The target is a bacterial YceI-like domain-containing protein.

Target sequence: MPIPAIAHRATPTGLRRLFLGLICGAMLSASSSSAQTTENGFAFDVRISLSAKAAAKLAALSEGIIVSASYSGTPTPSAAKHADEIGQIDLGREEIEMQGHAGTVHVTGAKVNQKHLPWIEGPVLLNINVYSARHSGQDNILACDFFDGELRNAARQPVSLHCSLIAEHIDTRHKQ

Starting binder: MPEFESDQQEYIYLFAVEVYEKMEEKGVSEEKIEFQLKLAEKAVEDADPDFYTTLIILNRLLS

The predicted pose of the binder on its target:
Amino acid sequence: MPIPAIAHRATPTGLRRLFLGLICGAMLSASSSSAQTTENGFAFDVRISLSAKAAAKLAALSEGIIVSASYSGTPTPSAAKHADEIGQIDLGREEIEMQGHAGTVHVTGAKVNQKHLPWIEGPVLLNINVYSARHSGQDNILACDFFDGELRNAARQPVSLHCSLIAEHIDTRHKQ
Amino acid sequence: MPEFESDQQEYIYLFAVEVYEKMEEKGVSEEKIEFQLKLAEKAVEDADPDFYTTLIILNRLLS
């Protein structure tokens, strides 16, 4: 039973006051007008493609897609105390919701905590995880390719990630 | 093989097992593996897709 079950346990039958179809526009980061504010060097594009079954299911459910970008780095020896539970320095995360169909999103880099940059040695690392927005249910239904590697590789060209349904049992690819 | 409530729980669990088997192969201490297993059990219970990010990063660090 998930711990968020208190928020989820009521299930659709009793949840009208929890109409968490909140208009929380993760896509509405405050600076939507200027992708060029990303001249801080942390911006990149993600191109999402879908299997036929994933596209049909998302459309049938009116379900969205979340692209989650997590920035990190390897700690210097003197900054080891700042590392997280897997030994990495967290540099921030940007989540962008897109409509439930193939498309391209721009990750601005605005969520990068630049005050933590002195704690890392080597390149800024990037993880891109993609999953369904869960408006129609509590669980993610997508199995997507993921990016995990150096940010500079994602900044050179759009990162192409393909999603299928988890239920299709199609292997995903590690992009880097 | 645990019985899962959803496809997502199974998806996360199977990847977590793969990562933790690699940890054991690489000689990671049992204490660290047990700590990560507890995080995985909670993430599976919570159906938390963000834990998948953690598994991917951990898998890279073990390579």
């Amino acid at each position: 039973m998930p711990i968020p079950a208190i928020a989820h346990r009521a299930t659709p039958t009793g949840l009208r006051r929890l109409f968490l179809g909140l208009i929380c526009g993760a896509m509405l980061s405050a600076s939507s007008s200027s992708a060029q504010t990303t001249e801080n060097g942390f911006a990149f594009d993600v191109r999402i493609s879908l299997s036929a079954k994933a596209a049909a299911k998302l459309a049938a459910l009116s379900e969205g897609i979340i692209v989650s970008a997590s920035y990190s780095g390897t700690p210097t020896p003197s900054a080891a105390k700042h590392a997280d539970e897997i030994g990495q320095i967290d540099l921030g995360r940007e989540e962008i919701e897109m409509q439930g169909h193939a498309g391209t999103v721009h990750v601005t880099g605005a969520k990068v905590n630049q005050k933590h940059l002195p704690w890392i040695e080597g390149p800024v690392l990037l993880n891109i995880n993609v999953y369904s927005a869960r408006h129609s249910g509590q669980d993610n239904i997508l199995a997507c390719d993921f990016f995990d590697g150096e940010l500079r590789n994602a900044a050179r060209q759009p990162v192409s990630l393909h999603c299928s349904l988890i239920a299709e049992h199609i292997d995903t690819r590690h992009k880097q | 093989m645990p019985e899962f409530e959803s496809d997502q729980q199974e998806y996360i669990y199977l990847f977590a097992v793969e990562v933790y088997e690699k940890m054991e192969e690489k000689g990671v201490s049992e204490e660290k593996i047990e700590f990560q297993l507890k995080l995985a059990e909670k993430a599976v219970e919570d159906a938390d897709p963000d834990f998948y990010t953690t598994l991917i990063i951990l898998n890279r660090l073990l390579s």

Every structure and binding outcome here comes from computation, and none has been measured.

## Arg60→Tyr

Would you estimate that Arg60→Tyr improves, impairs or maintains binding? It is predicted to impair it severely. In the starting design, our first parent, Arg60 on helix 3 rests against the target's Asp148 and forms a salt bridge with it. Tyrosine cannot supply that positive charge, a plausible cause, though the variant has no reliable modelled pose to inspect.

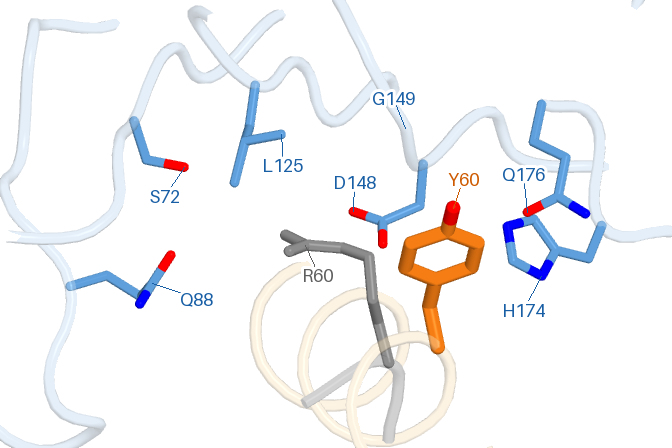
Arg60→Tyr laid onto the parent's pose, with the old side chain gray, the new one orange, and target residues including Leu125 and Asp148 blue. In every panel, a dashed line is a polar contact in that particular model; only those that persist from model to model count as bonds in the text.

## Gln8→Leu + Arg60→Ile

Is Gln8→Leu + Arg60→Ile a stronger or weaker binder than the parent? Far weaker, by prediction. Gln8, on helix 1, touches target Asp139 and Asn140 and hydrogen-bonds to the latter's backbone. Hydrocarbon side chains can replace neither that bond nor Arg60's salt bridge, but without a trustworthy pose or separate swaps we cannot divide the blame.

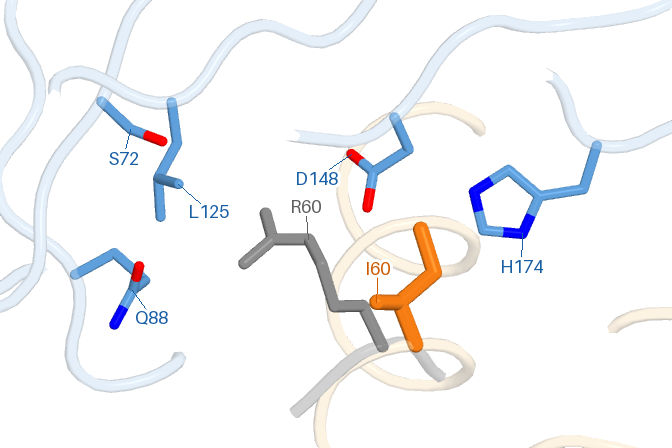
Arg60→Ile on the parent's pose, near target Leu125 and Asp148.

## Ile56→Met + Ile57→Phe

Which better describes Ile56→Met + Ile57→Phe, a stronger binder or a weaker one? A weaker one, the prediction says. On the parent's helix 3, Ile56 meets target Phe146 and Asp148, while Ile57 meets target Ile86 and Asn127. An aromatic ring might crowd the latter site, but the variant cannot be placed with confidence, and either swap could be responsible.

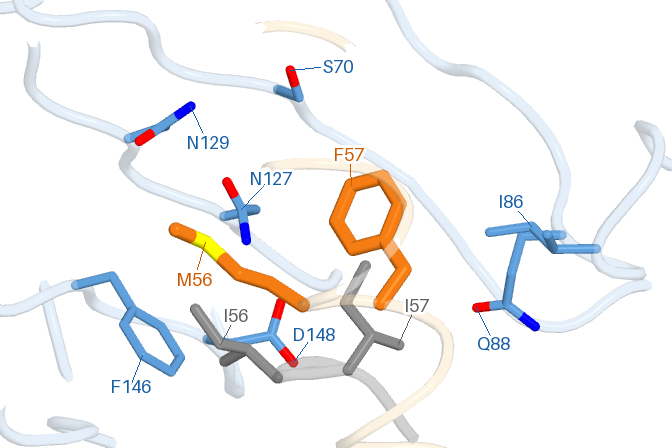
Ile56→Met + Ile57→Phe with target Ile86, Asn127, Phe146 and Asp148.

## Gln8→Lys + Arg60→Ser

Should we expect Gln8→Lys + Arg60→Ser to leave binding intact, or change it? Expect a large change for the worse. No dependable pose emerges. Serine is short and neutral, so it cannot keep the salt bridge to target Asp148, and a positive charge added at binder position 8 apparently does not compensate.

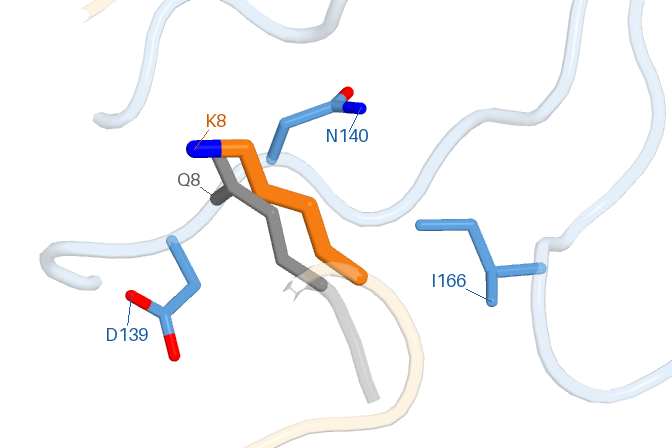
Gln8→Lys on the parent's pose, beside target Asp139, Asn140 and Ile166.

## Ile56→Gln

True or false: Ile56→Gln weakens binding? False; predicted binding becomes far stronger, and this variant is the new parent. Gln56 gives up contact with target Asp148 but stays against Phe146 and hydrogen-bonds to Asn127. The pose shifts, and binder Thr53 also bonds to Asn127. A flexible side chain may suit this partly polar strand surface better than isoleucine, which branches close to the backbone.

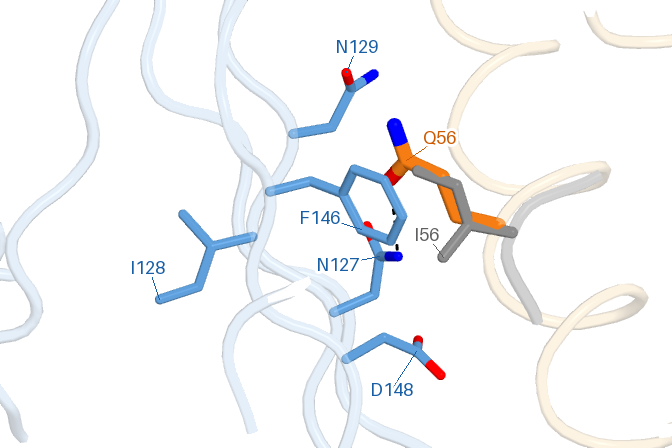
Ile56→Gln with target Asn127, Asn129 and Phe146.

## Arg60→Tyr alongside Gln56

What does Arg60→Tyr do to this parent's affinity? It sharply lowers the predicted affinity. Again there is no reliable pose. The gain at binder position 56 does not seem to make the charge pairing with target Asp148 dispensable.

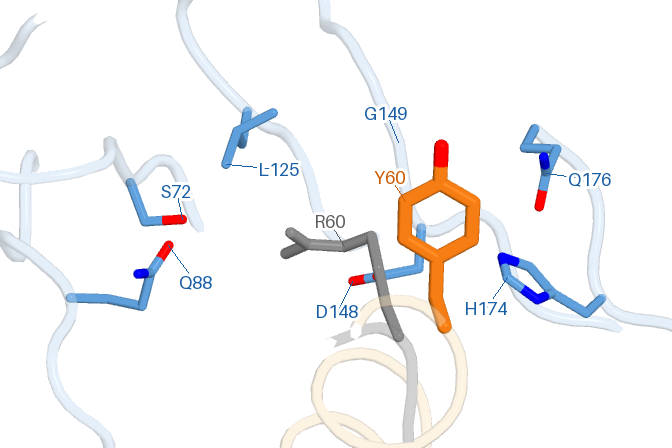
Arg60→Tyr on the parent's pose, near target Gln88, Leu125 and Asp148.

## Gln8→Met + Thr53→Asn

Is Gln8→Met + Thr53→Asn likely to improve, impair or maintain binding? It impairs computed binding. Met8 touches target Asn140 and Ile166 but lacks glutamine's bond to the backbone. On helix 3, Thr53 hydrogen-bonds to target Asn127 and Asn129, whereas Asn53 keeps the Asn127 bond and merely rests against Asn129. Either loss could matter.

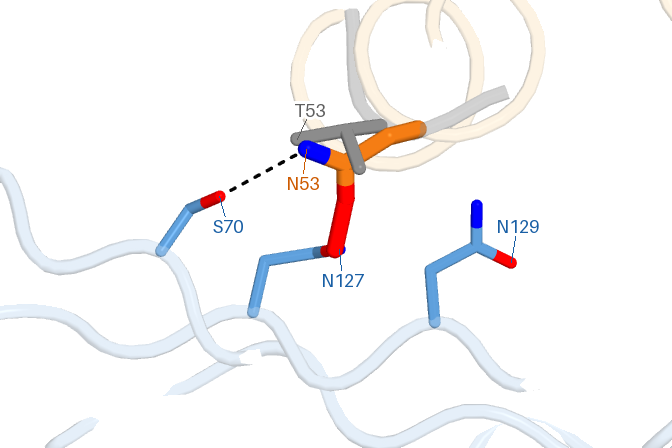
Thr53→Asn with target Asn127 and Asn129, the parent laid onto the new pose.

## Gln56→Met

Does the Gln56→Met variant bind more strongly or more weakly than the parent? Neither; it is predicted to be about on par, and Gln56 stays. Methionine loses the hydrogen bond to target Asn127 and lies against Asn129 and Phe146. This suggests that the slender, flexible shape shared by glutamine and methionine counts for more than that particular bond.

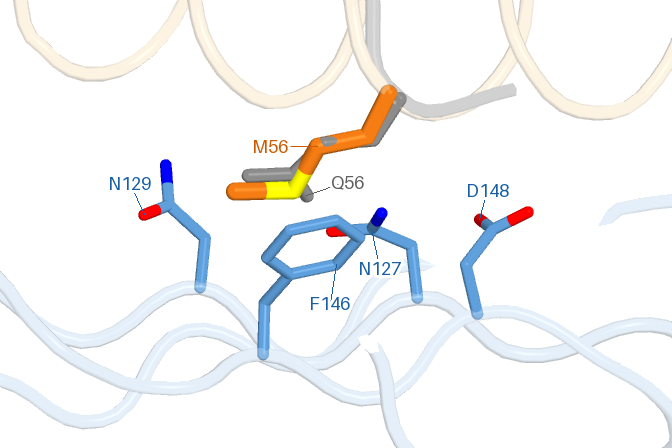
Gln56→Met with target Asn127, Asn129 and Phe146, the parent laid onto the new pose.

## Gln8→Lys + Phe35→Leu

Would you call Gln8→Lys + Phe35→Leu a stronger binder or a weaker one? A much weaker one, as modelled. Lys8 gains a salt bridge with target Asp139 but loses the bond to Asn140's backbone. As the pose shifts, hydrogen bonds from binder Ser6 to target Asp139 and binder Thr53 to target Asn127 also disappear, perhaps outweighing the gain. Position 35, on helix 2, has no steady contact before or after, though its swap may still contribute.

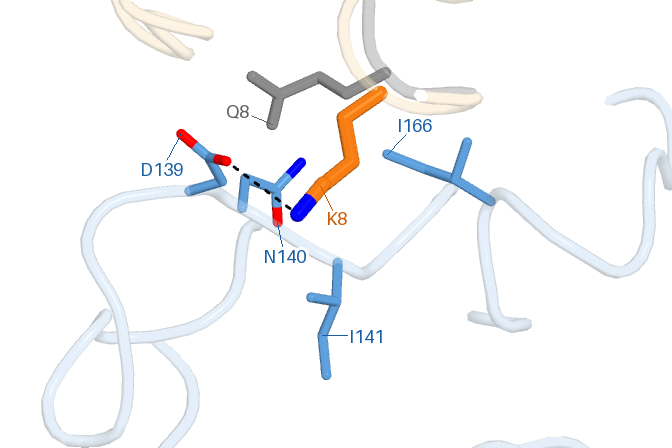
Gln8→Lys with target Asp139 and Asn140, the parent laid onto the new pose.

## Ala47→Ser + Leu61→Ile

Will Ala47→Ser + Leu61→Ile change binding, or leave it intact? Predicted binding stays intact, and we keep the parent. In a binder loop, Ala47's backbone hydrogen bond to target Arg134 gives way to one from Ser47 to target Asp139. On helix 3, Ile61 touches target Gln88 as leucine does. Both look like even exchanges.

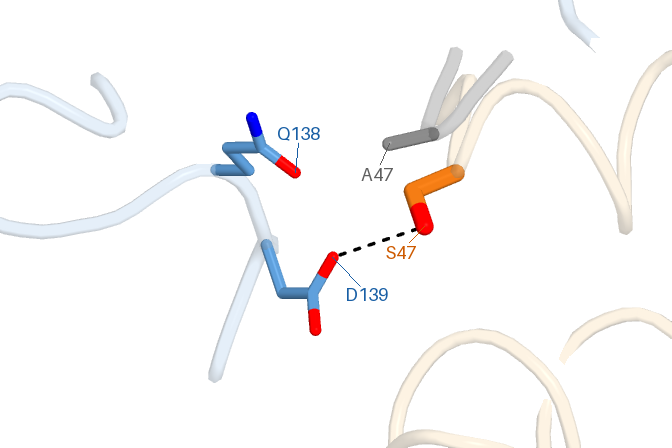
Ala47→Ser beside target Gln138 and Asp139.

## Gln56→Phe

True or false: Gln56→Phe makes a weaker binder? True, and the predicted drop is large. The ring contacts target Asn127, Asn129 and Phe146, but binder positions 56 and 53 both lose their hydrogen bonds to Asn127, and binder Asp7 leaves target Ile166. Since nonpolar methionine is tolerated here, rigid bulk is a likelier problem than lost polarity.

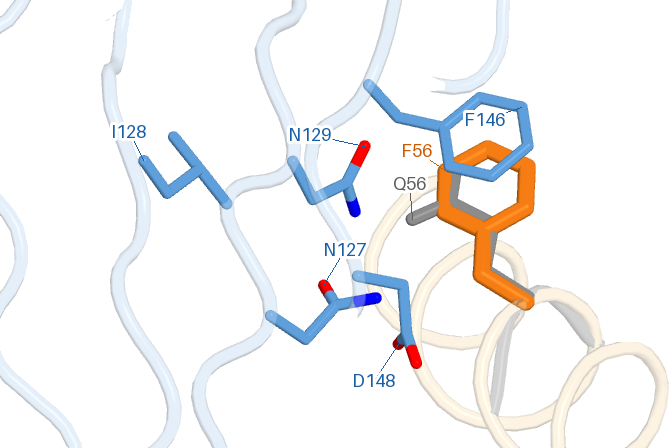
Gln56→Phe with target Asn127, Asn129 and Phe146.

## Ile57→Met + Arg60→Met

What happens to affinity with Ile57→Met + Arg60→Met? The computed affinity falls. Met57 keeps isoleucine's partners, and Met60 touches target Asp148 and His174 without a salt bridge. Binder Gln56 gains a bond to target Asn129, while binder Thr53 loses its bond to Asn127. The missing charge would fit the other results at position 60, although this pair does not isolate it.

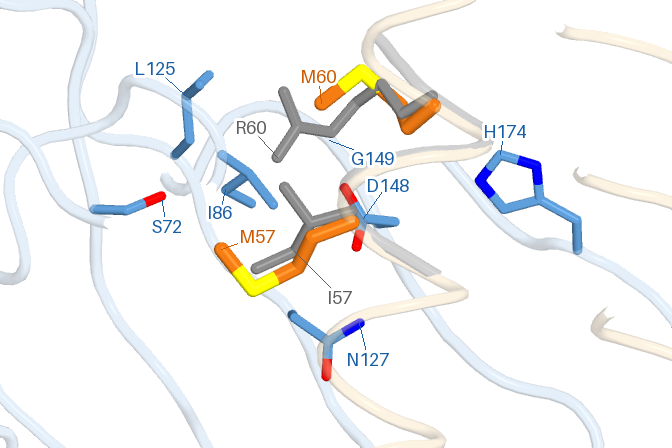
Ile57→Met + Arg60→Met with target Ile86, Asp148 and His174, the parent laid onto the new pose.

## Gln8→Ala + Leu37→Val

What is your estimate for Gln8→Ala + Leu37→Val: improved, impaired or maintained binding? Greatly improved, in the prediction, so both swaps enter the parent. Ala8 touches only target Asp139, giving up Asn140, and binder Asp7 leaves target Ile166. Position 37, on helix 2, has no steady contact in either design. The contacts do not explain the gain; smaller side chains may permit a better pose, but neither swap can take sole credit.

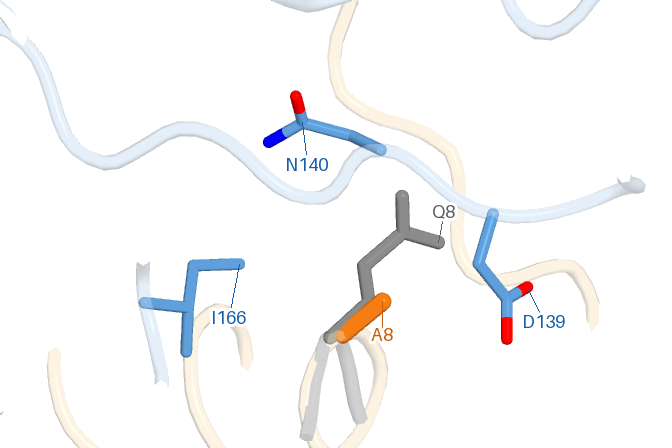
Gln8→Ala beside target Asp139, Asn140 and Ile166.

## Tyr11→Trp + Gln56→Trp

Is Tyr11→Trp + Gln56→Trp stronger or weaker than the parent? Its modelled binding is far weaker. On helix 1, Trp11 keeps tyrosine's contacts with target Ala143 and Ile166 and adds Thr172. Trp56 still touches target Phe146 but no longer bonds to Asn127, which also loses contact with binder Ile57. Excess bulk at 56 would echo the phenylalanine result, though Trp11 may share the blame.

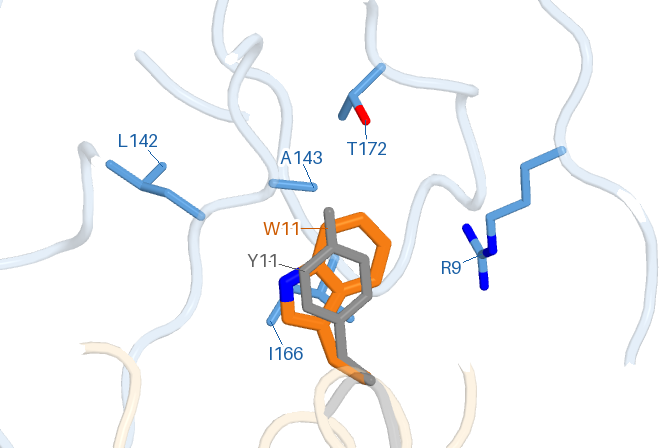
Tyr11→Trp with target Ala143, Ile166 and Thr172, the parent laid onto the new pose.

## Tyr20→Ile + Tyr52→Met

Which fits Tyr20→Ile + Tyr52→Met, stronger binding or weaker? Stronger, by prediction, and this becomes the parent. On helix 1, Ile20 meets target Ile6, where tyrosine has no steady contact. On helix 3, Tyr52 grazes target Asn129 and Asn140, and Met52 only Asn129. In the shifted pose, binder Pro2 and Phe4 reach target Pro4, and binder Asp7 regains Ile166. Nonpolar packing along the target's N-terminal stretch may help, but the swaps are not tested separately.

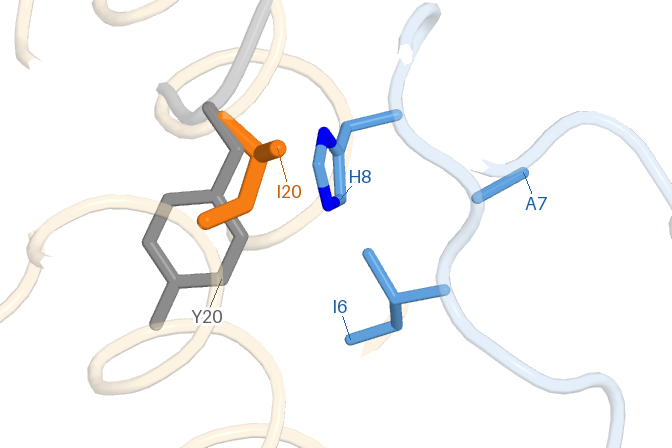
Tyr20→Ile with target Ile6, Ala7 and His8, the parent laid onto the new pose.

## Glu24→Lys

Should we expect Glu24→Lys to preserve binding or alter it? Expect it to be preserved; the parent stays. Glu24, on helix 1, hydrogen-bonds to target His8 and the backbone of Arg9, while lysine finds no lasting partner. Other binder contacts with target Pro4 and His8 also vanish. These interactions with a presumably mobile loop seem to contribute little.

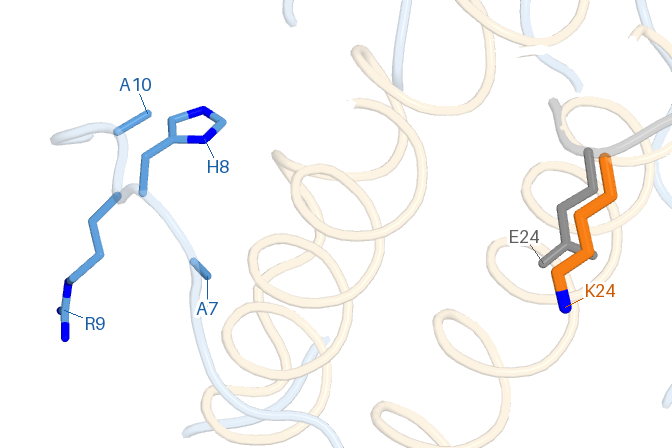
Glu24→Lys near target His8 and Arg9.

## Phe35→Thr

True or false: Phe35→Thr weakens the binder's hold? False; predicted binding barely shifts, and the swap is not kept. In this parent Phe35 leans on target Glu85, a contact threonine does not maintain, and some packing on target Pro4 and Ile6 goes too. A nonpolar ring against a charged loop residue may offer little to lose.

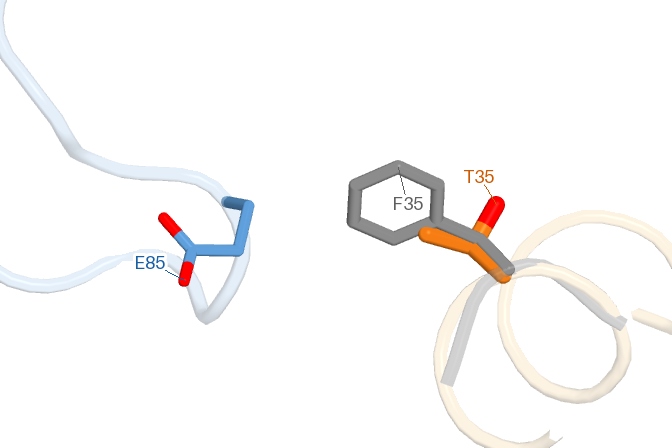
Phe35→Thr near target Glu85.

## Glu3→Leu

What does Glu3→Leu do to affinity? Nothing meaningful is predicted, so the parent stands. In the binder's opening loop, Glu3 only brushes target Met1, Pro2 and Pro4, and leucine only Pro4, while binder Pro2 loses its contact there. A hydrophobic side chain probably gains little where so little of it meets the target.

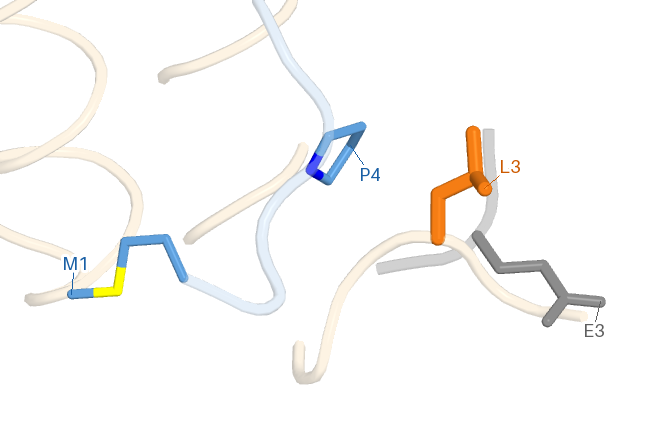
Glu3→Leu near target Met1 and Pro4.

## Asp7→Met + Thr54→Leu

Would you judge that Asp7→Met + Thr54→Leu improves, impairs or maintains binding? It maintains computed binding, and neither swap is carried forward. On helix 1, Met7 keeps aspartate's contact with target Ile166 and adds Ala167. On helix 3, Leu54 settles against target Ile86, which threonine scarcely reaches. The extra packing brings no evident benefit, and the contacts do not show why.

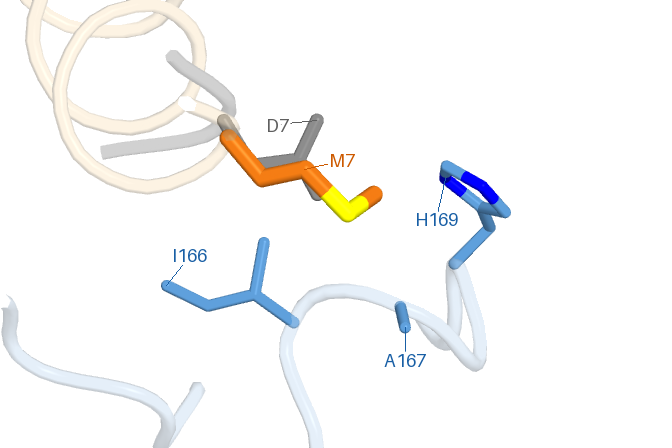
Asp7→Met with target Ile166, Ala167 and His169.

## What this target wants

The best design carries Gln8→Ala + Tyr20→Ile + Leu37→Val + Tyr52→Met + Ile56→Gln and is predicted to bind far better than the start.

Its sequence: MPEFESDAQEYIYLFAVEVIEKMEEKGVSEEKIEFQVKLAEKAVEDADPDFMTTLQILNRLLS

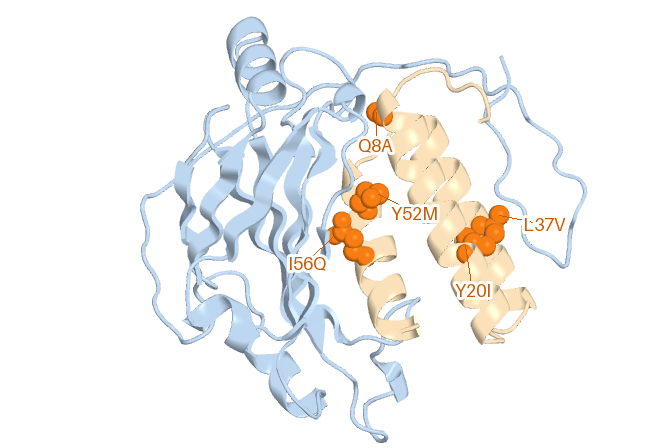
The final complex, with the target pale blue, the binder pale orange, and side chains that differ from the start as orange spheres.

So what do the predictions favor? Along binder helix 3, they favor arginine at 60 opposite target Asp148, and a slender, flexible glutamine or methionine at 56 against target Phe146. Thr53, bonding to target Asn127 and Asn129, and Ile57, against target Ile86, seem worth keeping, though each is changed only in a paired swap. Binder Pro49 and Asp50 engage target Asn129 and Arg93 respectively, but go untested.

On helix 1, the favored design has a small residue at 8, tyrosine at 11 against target Ala143 and Ile166, and an aliphatic side chain at 20 facing target Ile6. That evidence also comes from pairs, with Val37 accompanying Ala8 and Met52 accompanying Ile20. Binder positions 3, 24 and 35 tolerate the single swaps tried.

The predictions advise against removing the charge at 60, placing a large ring at 56 and, less certainly, using a long side chain at 8. They also caution against judging a swap by its added contacts, since a new salt bridge or extra packing can come with a shifted pose and lost bonds elsewhere.